Substitutions in a nanobody designed against an Aculeata glutathione transferase

Target glutathione transferase: MPLNIHDIRHKIAAFHYEEDEKVKTAKRKAAEETLPFILERLDQQVKENDGYFYDGTLSWADLTFVALLDYLNFMYKSDLIENYENLKLLEKKVLLLPKIKNWIERRPVSEF

Starting nanobody, numbered sequentially like the target: EVQLVESGGGLVQAGGSLRLSCVASGIILGFHMMAWYRQPPGNERDWVATIYRDELEYADSVKGRFTVSRDNAKNTLYLQMNSLEPEDTATYYCWDVHGNIWGQGTLVTVSS

Predicted complex (target, then binder):
């Protein structure tokens, strides 16, 4: 698991669960200022490792990132990786894997 | 809860046109890889088209006749079908690749 993905989740959760609208807005703004730094580092890491987070090959880090990203985009209400080409290529690659496609097609519908 | 609801199917003469809609709830449709599939009577589901962000792909059998589009404000995916042929007769489904969620389908019948 890339350490930076945990930081992304933490920053989004901090505002998502905030009930005070002024505090929530401030926390969202802080996340908006910090998240690009984290995402740029993750994007560069994928670029430098031949399209994966580690060692030029598919790993649990890649699968976990793609799974978590769907949840994070929903909470954030915005596309976290819109501007990060290597992360988008990784997401597409994971979604089209035969093993993942078969798993997705067979799994029961469940809460996210 | 994620739901996909297709509509717009019906009976149309060869050479005609139809526009199918797929209204999504529980996801932000523009962040997901989405696909159109169709199932001719008595046959397997066939891939028709995929949209991933702004990238579109089409099956050879429908290129130039079918167009996929998305309205993010309405969270709706469209399939514009032109120059319909009797072999386009099928139940058409939209599919959320990320969540492995299918709609109930909408029947298109093309008469000769």
């Amino acid at each position: 698991m890339p350490l930076n993905i945990h930081d992304i989740r933490h920053k989004i959760a901090a505002f998502h669960y905030e009930e005070d609208e002024k505090v929530k807005t401030a926390k969202r703004k802080a996340a908006e200022e910090t998240l690009p730094f984290i995402l740029e580092r993750l994007d560069q890491q994928v670029k430098e490792n031949d399209g994966y987070f580690y060692d030029g090959t598919l790993s649990w880090a890649d699968l976990t990132f793609v799974a978590l990203l769907d949840y994070l985009n929903f909470m954030y209400k915005s596309d976290l990786i819109e501007n990060y080409e290597n992360l988008k290529l990784l997401e597409k690659k994971v979604l089209l894997l035969p093993k993942i496609k078969n798993w997705i097609e067979r799994r029961p519908v469940s809460e996210f | 809860e994620v739901q996909l609801v297709e509509s717009g199917g019906g009976l149309v003469q060869a050479g005609g046109s139809l526009r199918l809609s797929c209204v999504a709830s529980g996801i932000i449709l523009g962040f997901h890889m989405m696909a159109w599939y169709r199932q001719p009577p008595g046959n397997e589901r066939d891939w028709v088209a995929t949209i991933y962000r702004d990238e579109l792909e089409y099956a050879d059998s429908v290129k130039g006749r079918f167009t996929v589009s998305r309205d993010n404000a309405k969270n709706t995916l469209y399939l514009q079908m032109n120059s319909l042929e009797p072999e386009d007769t099928a139940t058409y489904y939209c599919w959320d690749v990320h969540g492995n969620i299918w709609g109930q389908g909408t029947l298109v019948t093309v008469s000769s």

All structures and binding effects described here are computed predictions, and none has been measured.

Round 1 changes phenylalanine 31 to methionine in the nanobody's CDR1 and asparagine 100 to threonine in CDR3. The variant is predicted to bind far worse than the starting design. Phe31 lies against target Asn73, Lys77, Ser78 and Asp79, and Asn100 against target Glu105, but the variant cannot be placed reliably. A flexible methionine may cover that patch less well than a flat ring, although either change could be responsible.

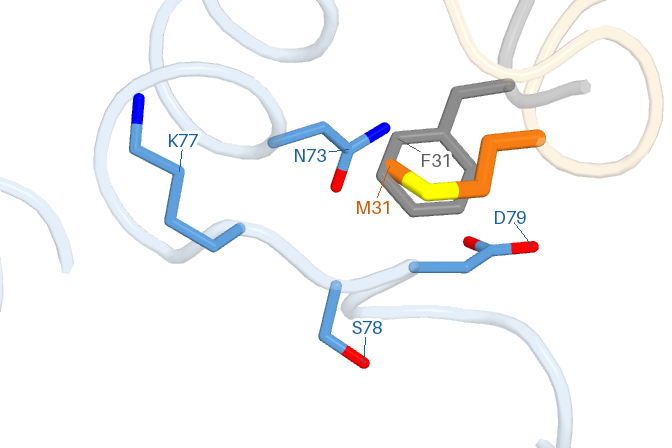
Phenylalanine 31 to methionine beside target Asn73, Lys77, Ser78 and Asp79, with the old side chain gray, the new one orange and target residues blue. These views use one predicted model apiece and draw its polar contacts as dashes; some don't hold up in repeat predictions, and the text doesn't count them.

Round 2 pairs glycine 26 to aspartate in CDR1 with glutamate 55 to leucine in CDR2, and the predicted effect is strongly negative. Gly26 only grazes target Phe74, whereas Glu55 forms a salt bridge with target Lys92. The variant's position is uncertain, but leucine cannot supply that charge pairing, which may account for the loss.

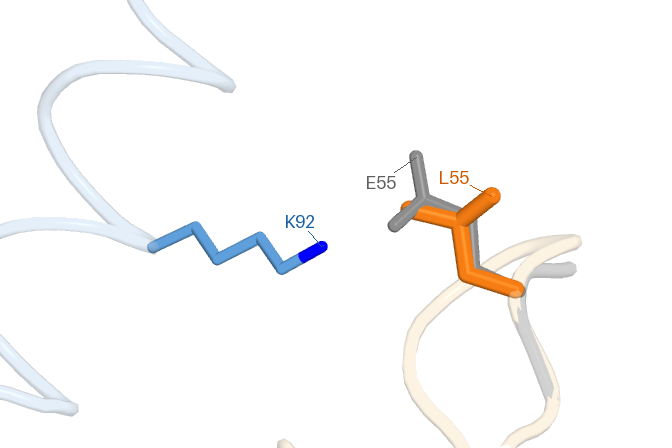
Glutamate 55 to leucine near target Lys92, overlaid on the earlier pose.

In round 3, glutamate 55 to asparagine and asparagine 100 to tyrosine together are predicted to weaken binding greatly. No dependable binding arrangement emerges. Asparagine is polar but uncharged, so the salt bridge to target Lys92 is again impossible, though the bulky tyrosine near target Glu105 may also contribute.

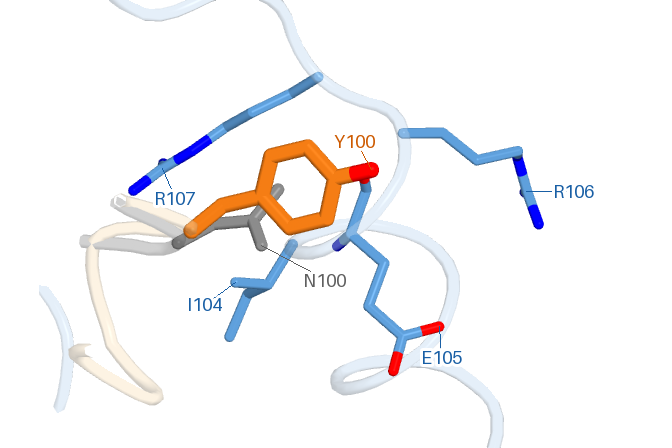
Asparagine 100 to tyrosine near target Ile104, Glu105, Arg106 and Arg107, overlaid on the earlier pose.

Round 4 introduces methionine 33 to tyrosine in CDR1 and tyrosine 52 to serine in CDR2, and comes out far behind in the prediction. Met33 rests on target Leu95 and Leu96. Tyr52 hydrogen-bonds to target Glu91 and the Lys88 backbone while lying against Glu91 and Lys92. Serine is probably too short to do the same, and a rigid tyrosine may crowd the leucines, but the variant is too poorly placed to tell.

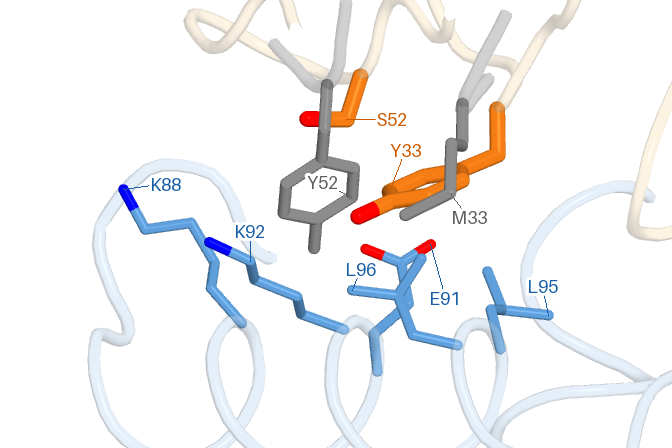
Methionine 33 to tyrosine and tyrosine 52 to serine, with target Lys88, Glu91, Lys92, Leu95 and Leu96.

Round 5 makes two CDR3 substitutions, glycine 99 to glutamine and isoleucine 101 to leucine. Predicted binding is about unchanged, and the starting design remains the current lead. Neither original residue has a lasting contact. Gln99 gains a hydrogen bond to target Asp70, Leu101 stays unengaged, and the nanobody shifts, with no net benefit.

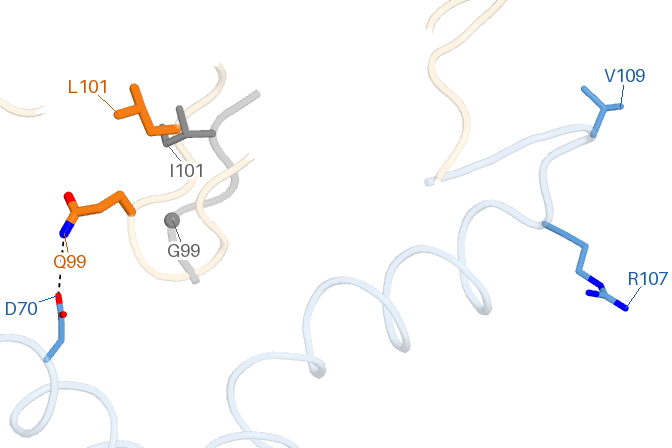
Glycine 99 to glutamine and isoleucine 101 to leucine, with target Asp70, Arg107 and Val109.

With tyrosine 52 to aspartate and asparagine 100 to aspartate, the round 6 variant is much less likely to bind, by the model. It finds no well-defined position. Asp52 would replace the ring and its hydrogen bonds with a negative charge near target Glu91, a plausible source of repulsion, although the effect of Asp100 is not separated.

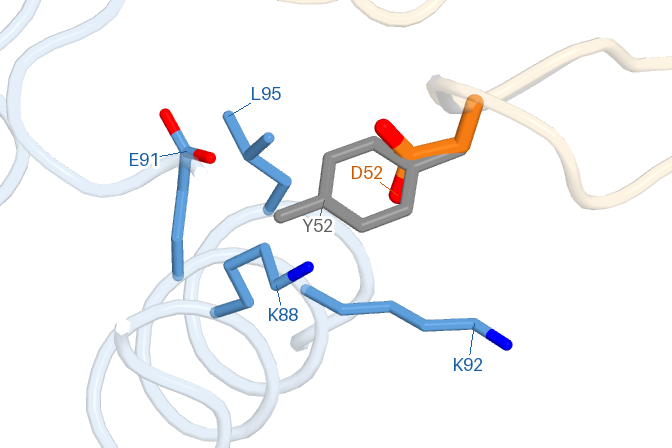
Tyrosine 52 to aspartate near target Lys88, Glu91, Lys92 and Leu95, overlaid on the earlier pose.

Round 7 changes only phenylalanine 31 to tryptophan, which is predicted to strengthen binding and gives a new current lead. Trp31 meets the same target residues, Asn73, Lys77, Ser78 and Asp79, and its broader ring may cover them more fully. Elsewhere, the nanobody's Tyr52 gains packing against target Lys88, while its Ile28 and His98 lose their contacts with target Lys77 and Asp70, respectively.

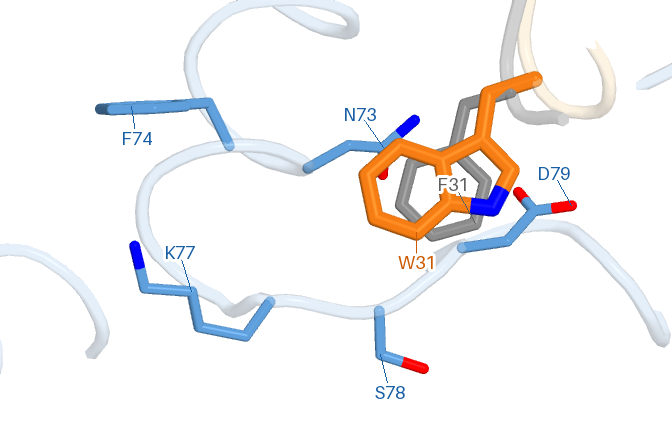
Phenylalanine 31 to tryptophan, with target Asn73, Phe74, Lys77, Ser78 and Asp79.

Round 8 combines histidine 98 to glutamine with glycine 99 to arginine in CDR3. The pair comes out ahead in the prediction, and both are carried forward. Gln98 keeps the histidine's contact with target Leu95 but gives up its hydrogen bond to target Glu91. Arg99 forms a salt bridge with target Asp70 where glycine had no steady partner. Since glutamine at 99 reached the same aspartate without a gain, charge may matter, though this round cannot divide the credit.

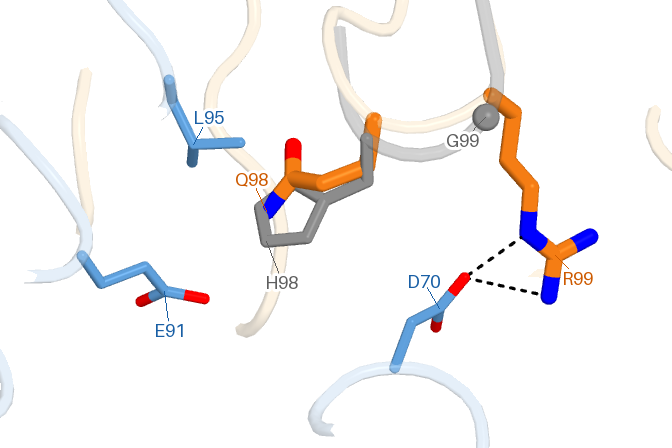
Histidine 98 to glutamine and glycine 99 to arginine, with target Asp70, Glu91 and Leu95.

In round 9, histidine 32 to glutamate in CDR1 has a large negative predicted effect. His32 hydrogen-bonds to target Asp70, and without it the model cannot settle on a complex. Glutamate would set one carboxylate against another, probably turning an attraction into a repulsion.

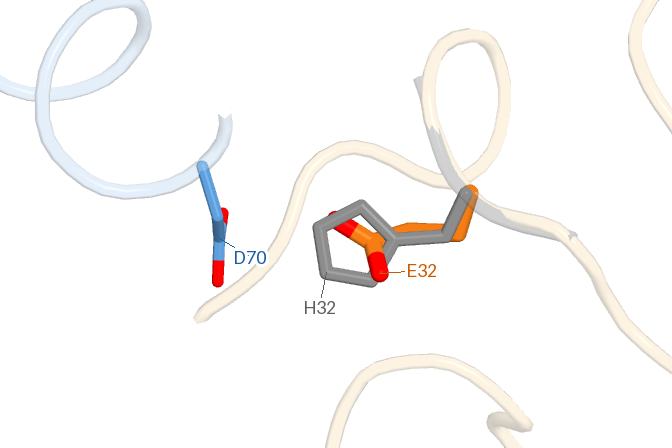
Histidine 32 to glutamate near target Asp70, overlaid on the earlier pose.

Round 10 changes tyrosine 52 to arginine and, in CDR3, tryptophan 95 to leucine. The variant is predicted to bind much worse than the current lead. Tyr52 engages target Lys88, Glu91 and Lys92, while the nanobody's Trp95 only brushes target Lys99, and the variant has no trustworthy placement. Serine, aspartate and arginine at 52 have all accompanied large losses, suggesting a need for tyrosine's ring and hydroxyl, although each came with a second substitution.

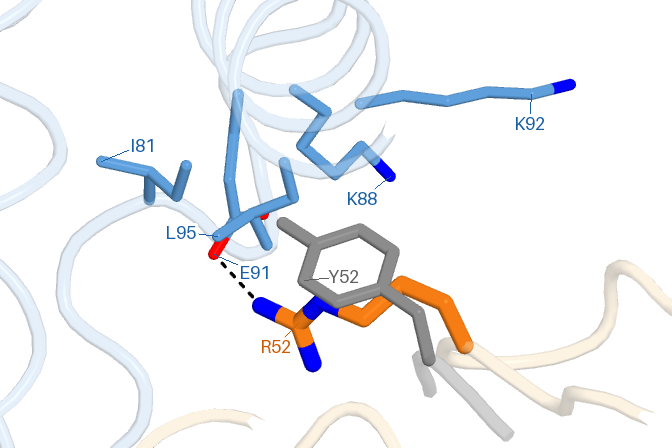
Tyrosine 52 to arginine, with target Ile81, Lys88, Glu91, Lys92 and Leu95.

Arginine 99 to histidine, alone in round 11, is predicted to weaken binding sharply. The salt bridge with target Asp70 becomes a hydrogen bond, and the nanobody's Trp31 loses contact with target Lys77. Histidine is shorter and mostly uncharged, so the result supports a preference for a long, positive side chain here.

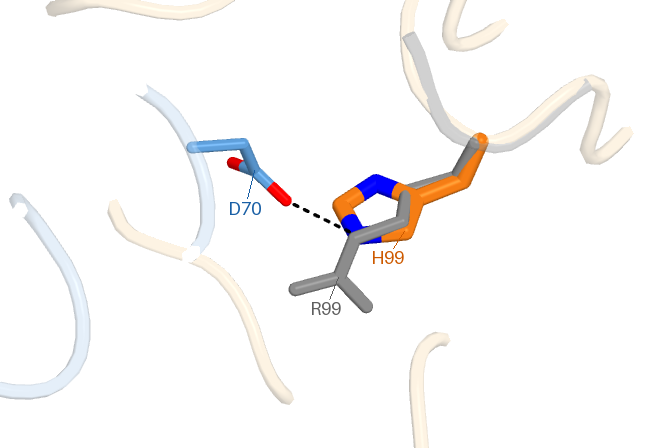
Arginine 99 to histidine beside target Asp70.

Round 12 brings arginine 53 to phenylalanine and glutamate 57 to aspartate, both in CDR2, and falls far behind in the prediction. Arg53 forms salt bridges with target Asp79 and Glu91 and lies against Ile81 and Lys88, while Glu57 has no stable contact. The variant's placement is unresolved, most plausibly because phenylalanine cannot pair with those acidic residues.

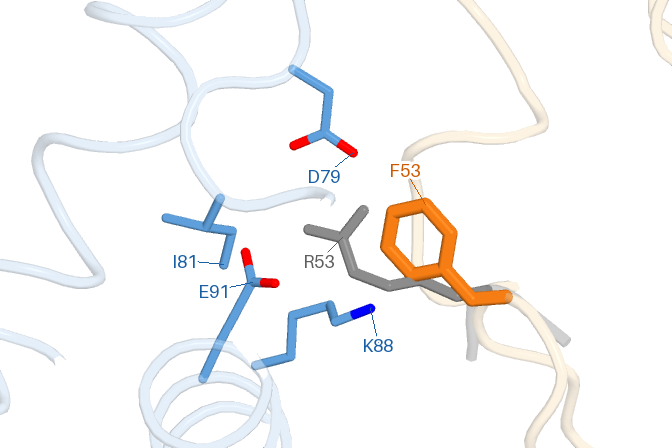
Arginine 53 to phenylalanine near target Asp79, Ile81, Lys88 and Glu91, overlaid on the earlier pose.

Round 13 repeats glutamate 57 to aspartate, now with valine 97 to arginine in CDR3. This variant is predicted to bind better and becomes the current lead, with both substitutions retained. Val97 hardly reaches target Leu95, whereas Arg97 lies against it and hydrogen-bonds to its backbone, and the nanobody shifts. Asp57 remains unengaged, so arginine's reach is the likelier, though unisolated, cause. The tolerance of Asp57 here also points to Phe53 as the problem in round 12.

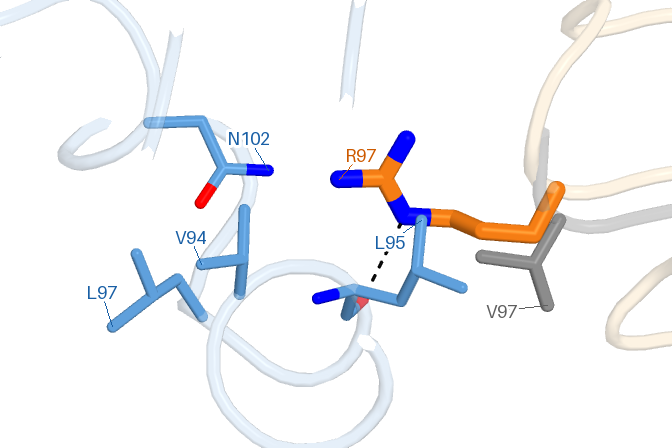
Valine 97 to arginine, with target Val94, Leu95, Leu97 and Asn102.

In round 14, methionine 33 to leucine and aspartate 54 to glycine in CDR2 leave predicted binding essentially level, and neither is kept. Leucine, similarly hydrophobic, preserves the contacts with target Leu95 and Leu96. Position 54 has no steady partner in either form, and a contact gained between the nanobody's Tyr52 and target Lys88 brings no evident advantage.

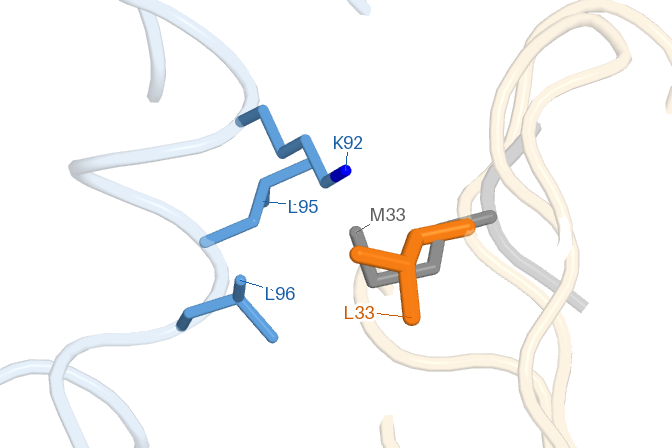
Methionine 33 to leucine, with target Lys92, Leu95 and Leu96.

Round 15 tests aspartate 54 to glycine by itself. The predicted effect is neutral, and the current lead stands. The position again makes no lasting contact, although the nanobody's Asn100 now touches target Lys101. With round 14, this suggests that Gly54 and Leu33 are each roughly neutral.

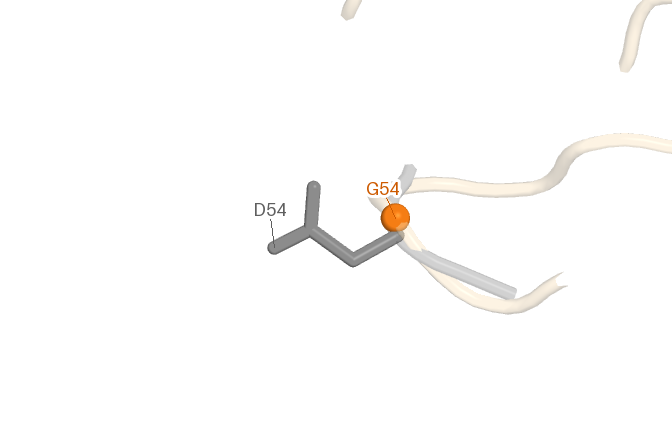
Aspartate 54 to glycine, with no target residue close enough to be drawn.

After arginine 53 to proline in round 16, the nanobody is far less likely to bind, by the model. Arg53 bridges target Asp79 and Glu91 and touches Lys88, and the variant has no credible docked position. Proline may distort the loop, but like phenylalanine it also lacks the positive charge, a simpler explanation for both results.

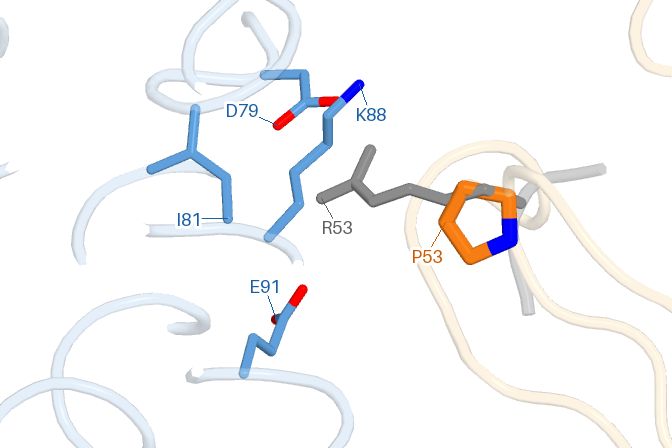
Arginine 53 to proline near target Asp79, Ile81, Lys88 and Glu91, overlaid on the earlier pose.

Round 17 joins leucine 29 to isoleucine in CDR1 with methionine 33 to leucine. The variant is predicted to bind about as well as the current lead and is not carried forward. The nanobody shifts, but Leu33 still rests on target Leu95 and Leu96, and neither residue at 29 engages the target steadily.

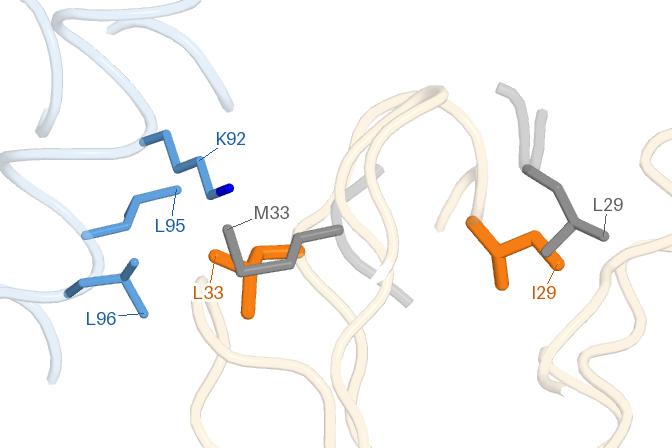
Methionine 33 to leucine and leucine 29 to isoleucine, with target Lys92, Leu95 and Leu96.

Round 18 takes methionine 33 to leucine with asparagine 100 to aspartate. The prediction barely changes, so the current lead is kept. Leu33 holds the same leucine contacts, and Asp100 lies against target Lys99 and forms a salt bridge with it, where Asn100 had no steady partner. The contacts do not explain why this brings no gain. Its tolerance here, albeit in a different background, hints that Asp52 caused the loss in round 6.

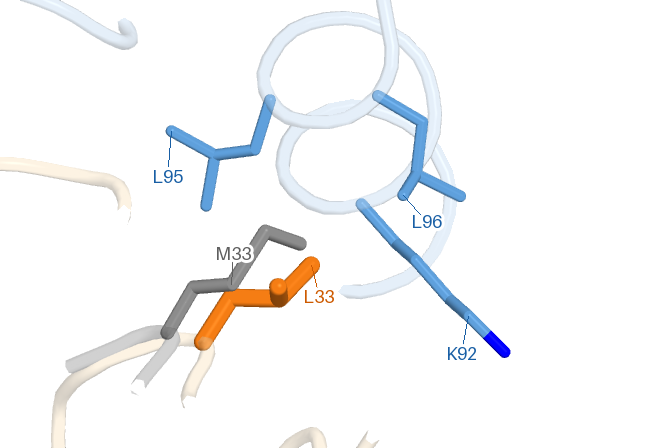
Methionine 33 to leucine beside target Lys92, Leu95 and Leu96.

In round 19, glutamine 98 to phenylalanine is predicted to weaken binding substantially. Gln98 touches target Leu95, whereas Phe98 also reaches target Ala67, Asp70 and Ile104. More contact is therefore not enough. One possibility is that the nonpolar ring shields Asp70 without offering a hydrogen bond, as histidine or glutamine could.

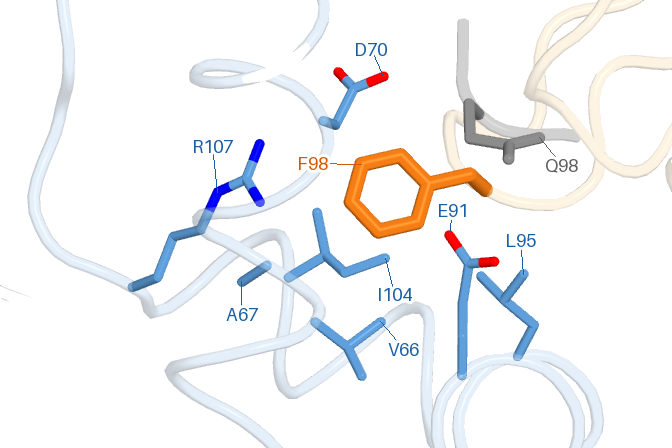
Glutamine 98 to phenylalanine, with target Val66, Ala67, Asp70, Glu91, Leu95, Ile104 and Arg107.

The best design overall comes from round 13 and carries Trp31, Asp57, Arg97, Gln98 and Arg99. It is predicted to bind far better than the starting nanobody, with moderate confidence in the modelled interface.

Final nanobody: EVQLVESGGGLVQAGGSLRLSCVASGIILGWHMMAWYRQPPGNERDWVATIYRDELDYADSVKGRFTVSRDNAKNTLYLQMNSLEPEDTATYYCWDRQRNIWGQGTLVTVSS

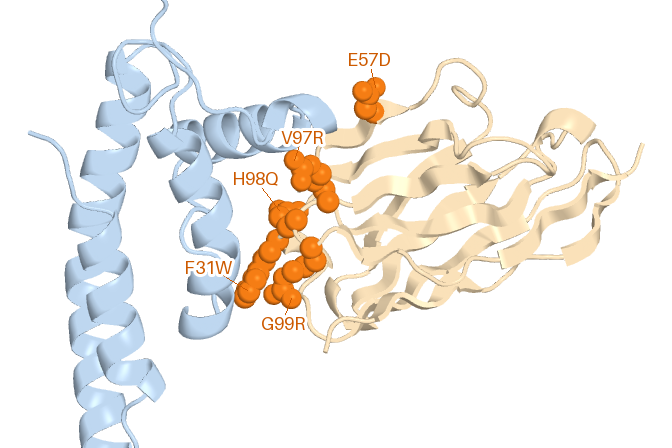
The whole final complex, with the target pale blue, the nanobody pale orange and side chains that differ from the start as orange spheres.

The predictions favor a binder that meets this target's acidic residues with positive charges and hydrogen-bond donors: Arg53 for target Asp79 and Glu91, and Arg99 and His32 for target Asp70. They favor a broad aromatic ring at binder position 31, over target Asn73 and the Lys77 to Asp79 loop, and methionine or leucine at 33, against target Leu95 and Leu96. Paired substitutions lend less direct support to Tyr52 along the target helix from Lys88 to Lys92, an acidic residue at 55 opposite target Lys92, and a long donor such as Arg97 at the target Leu95 backbone. Binder positions 29, 54, 57 and 101 appear tolerant of the changes tried. The predictions argue against removing the charge at 53 or 99, placing an acid at 32, or putting phenylalanine in place of the polar residue at 98.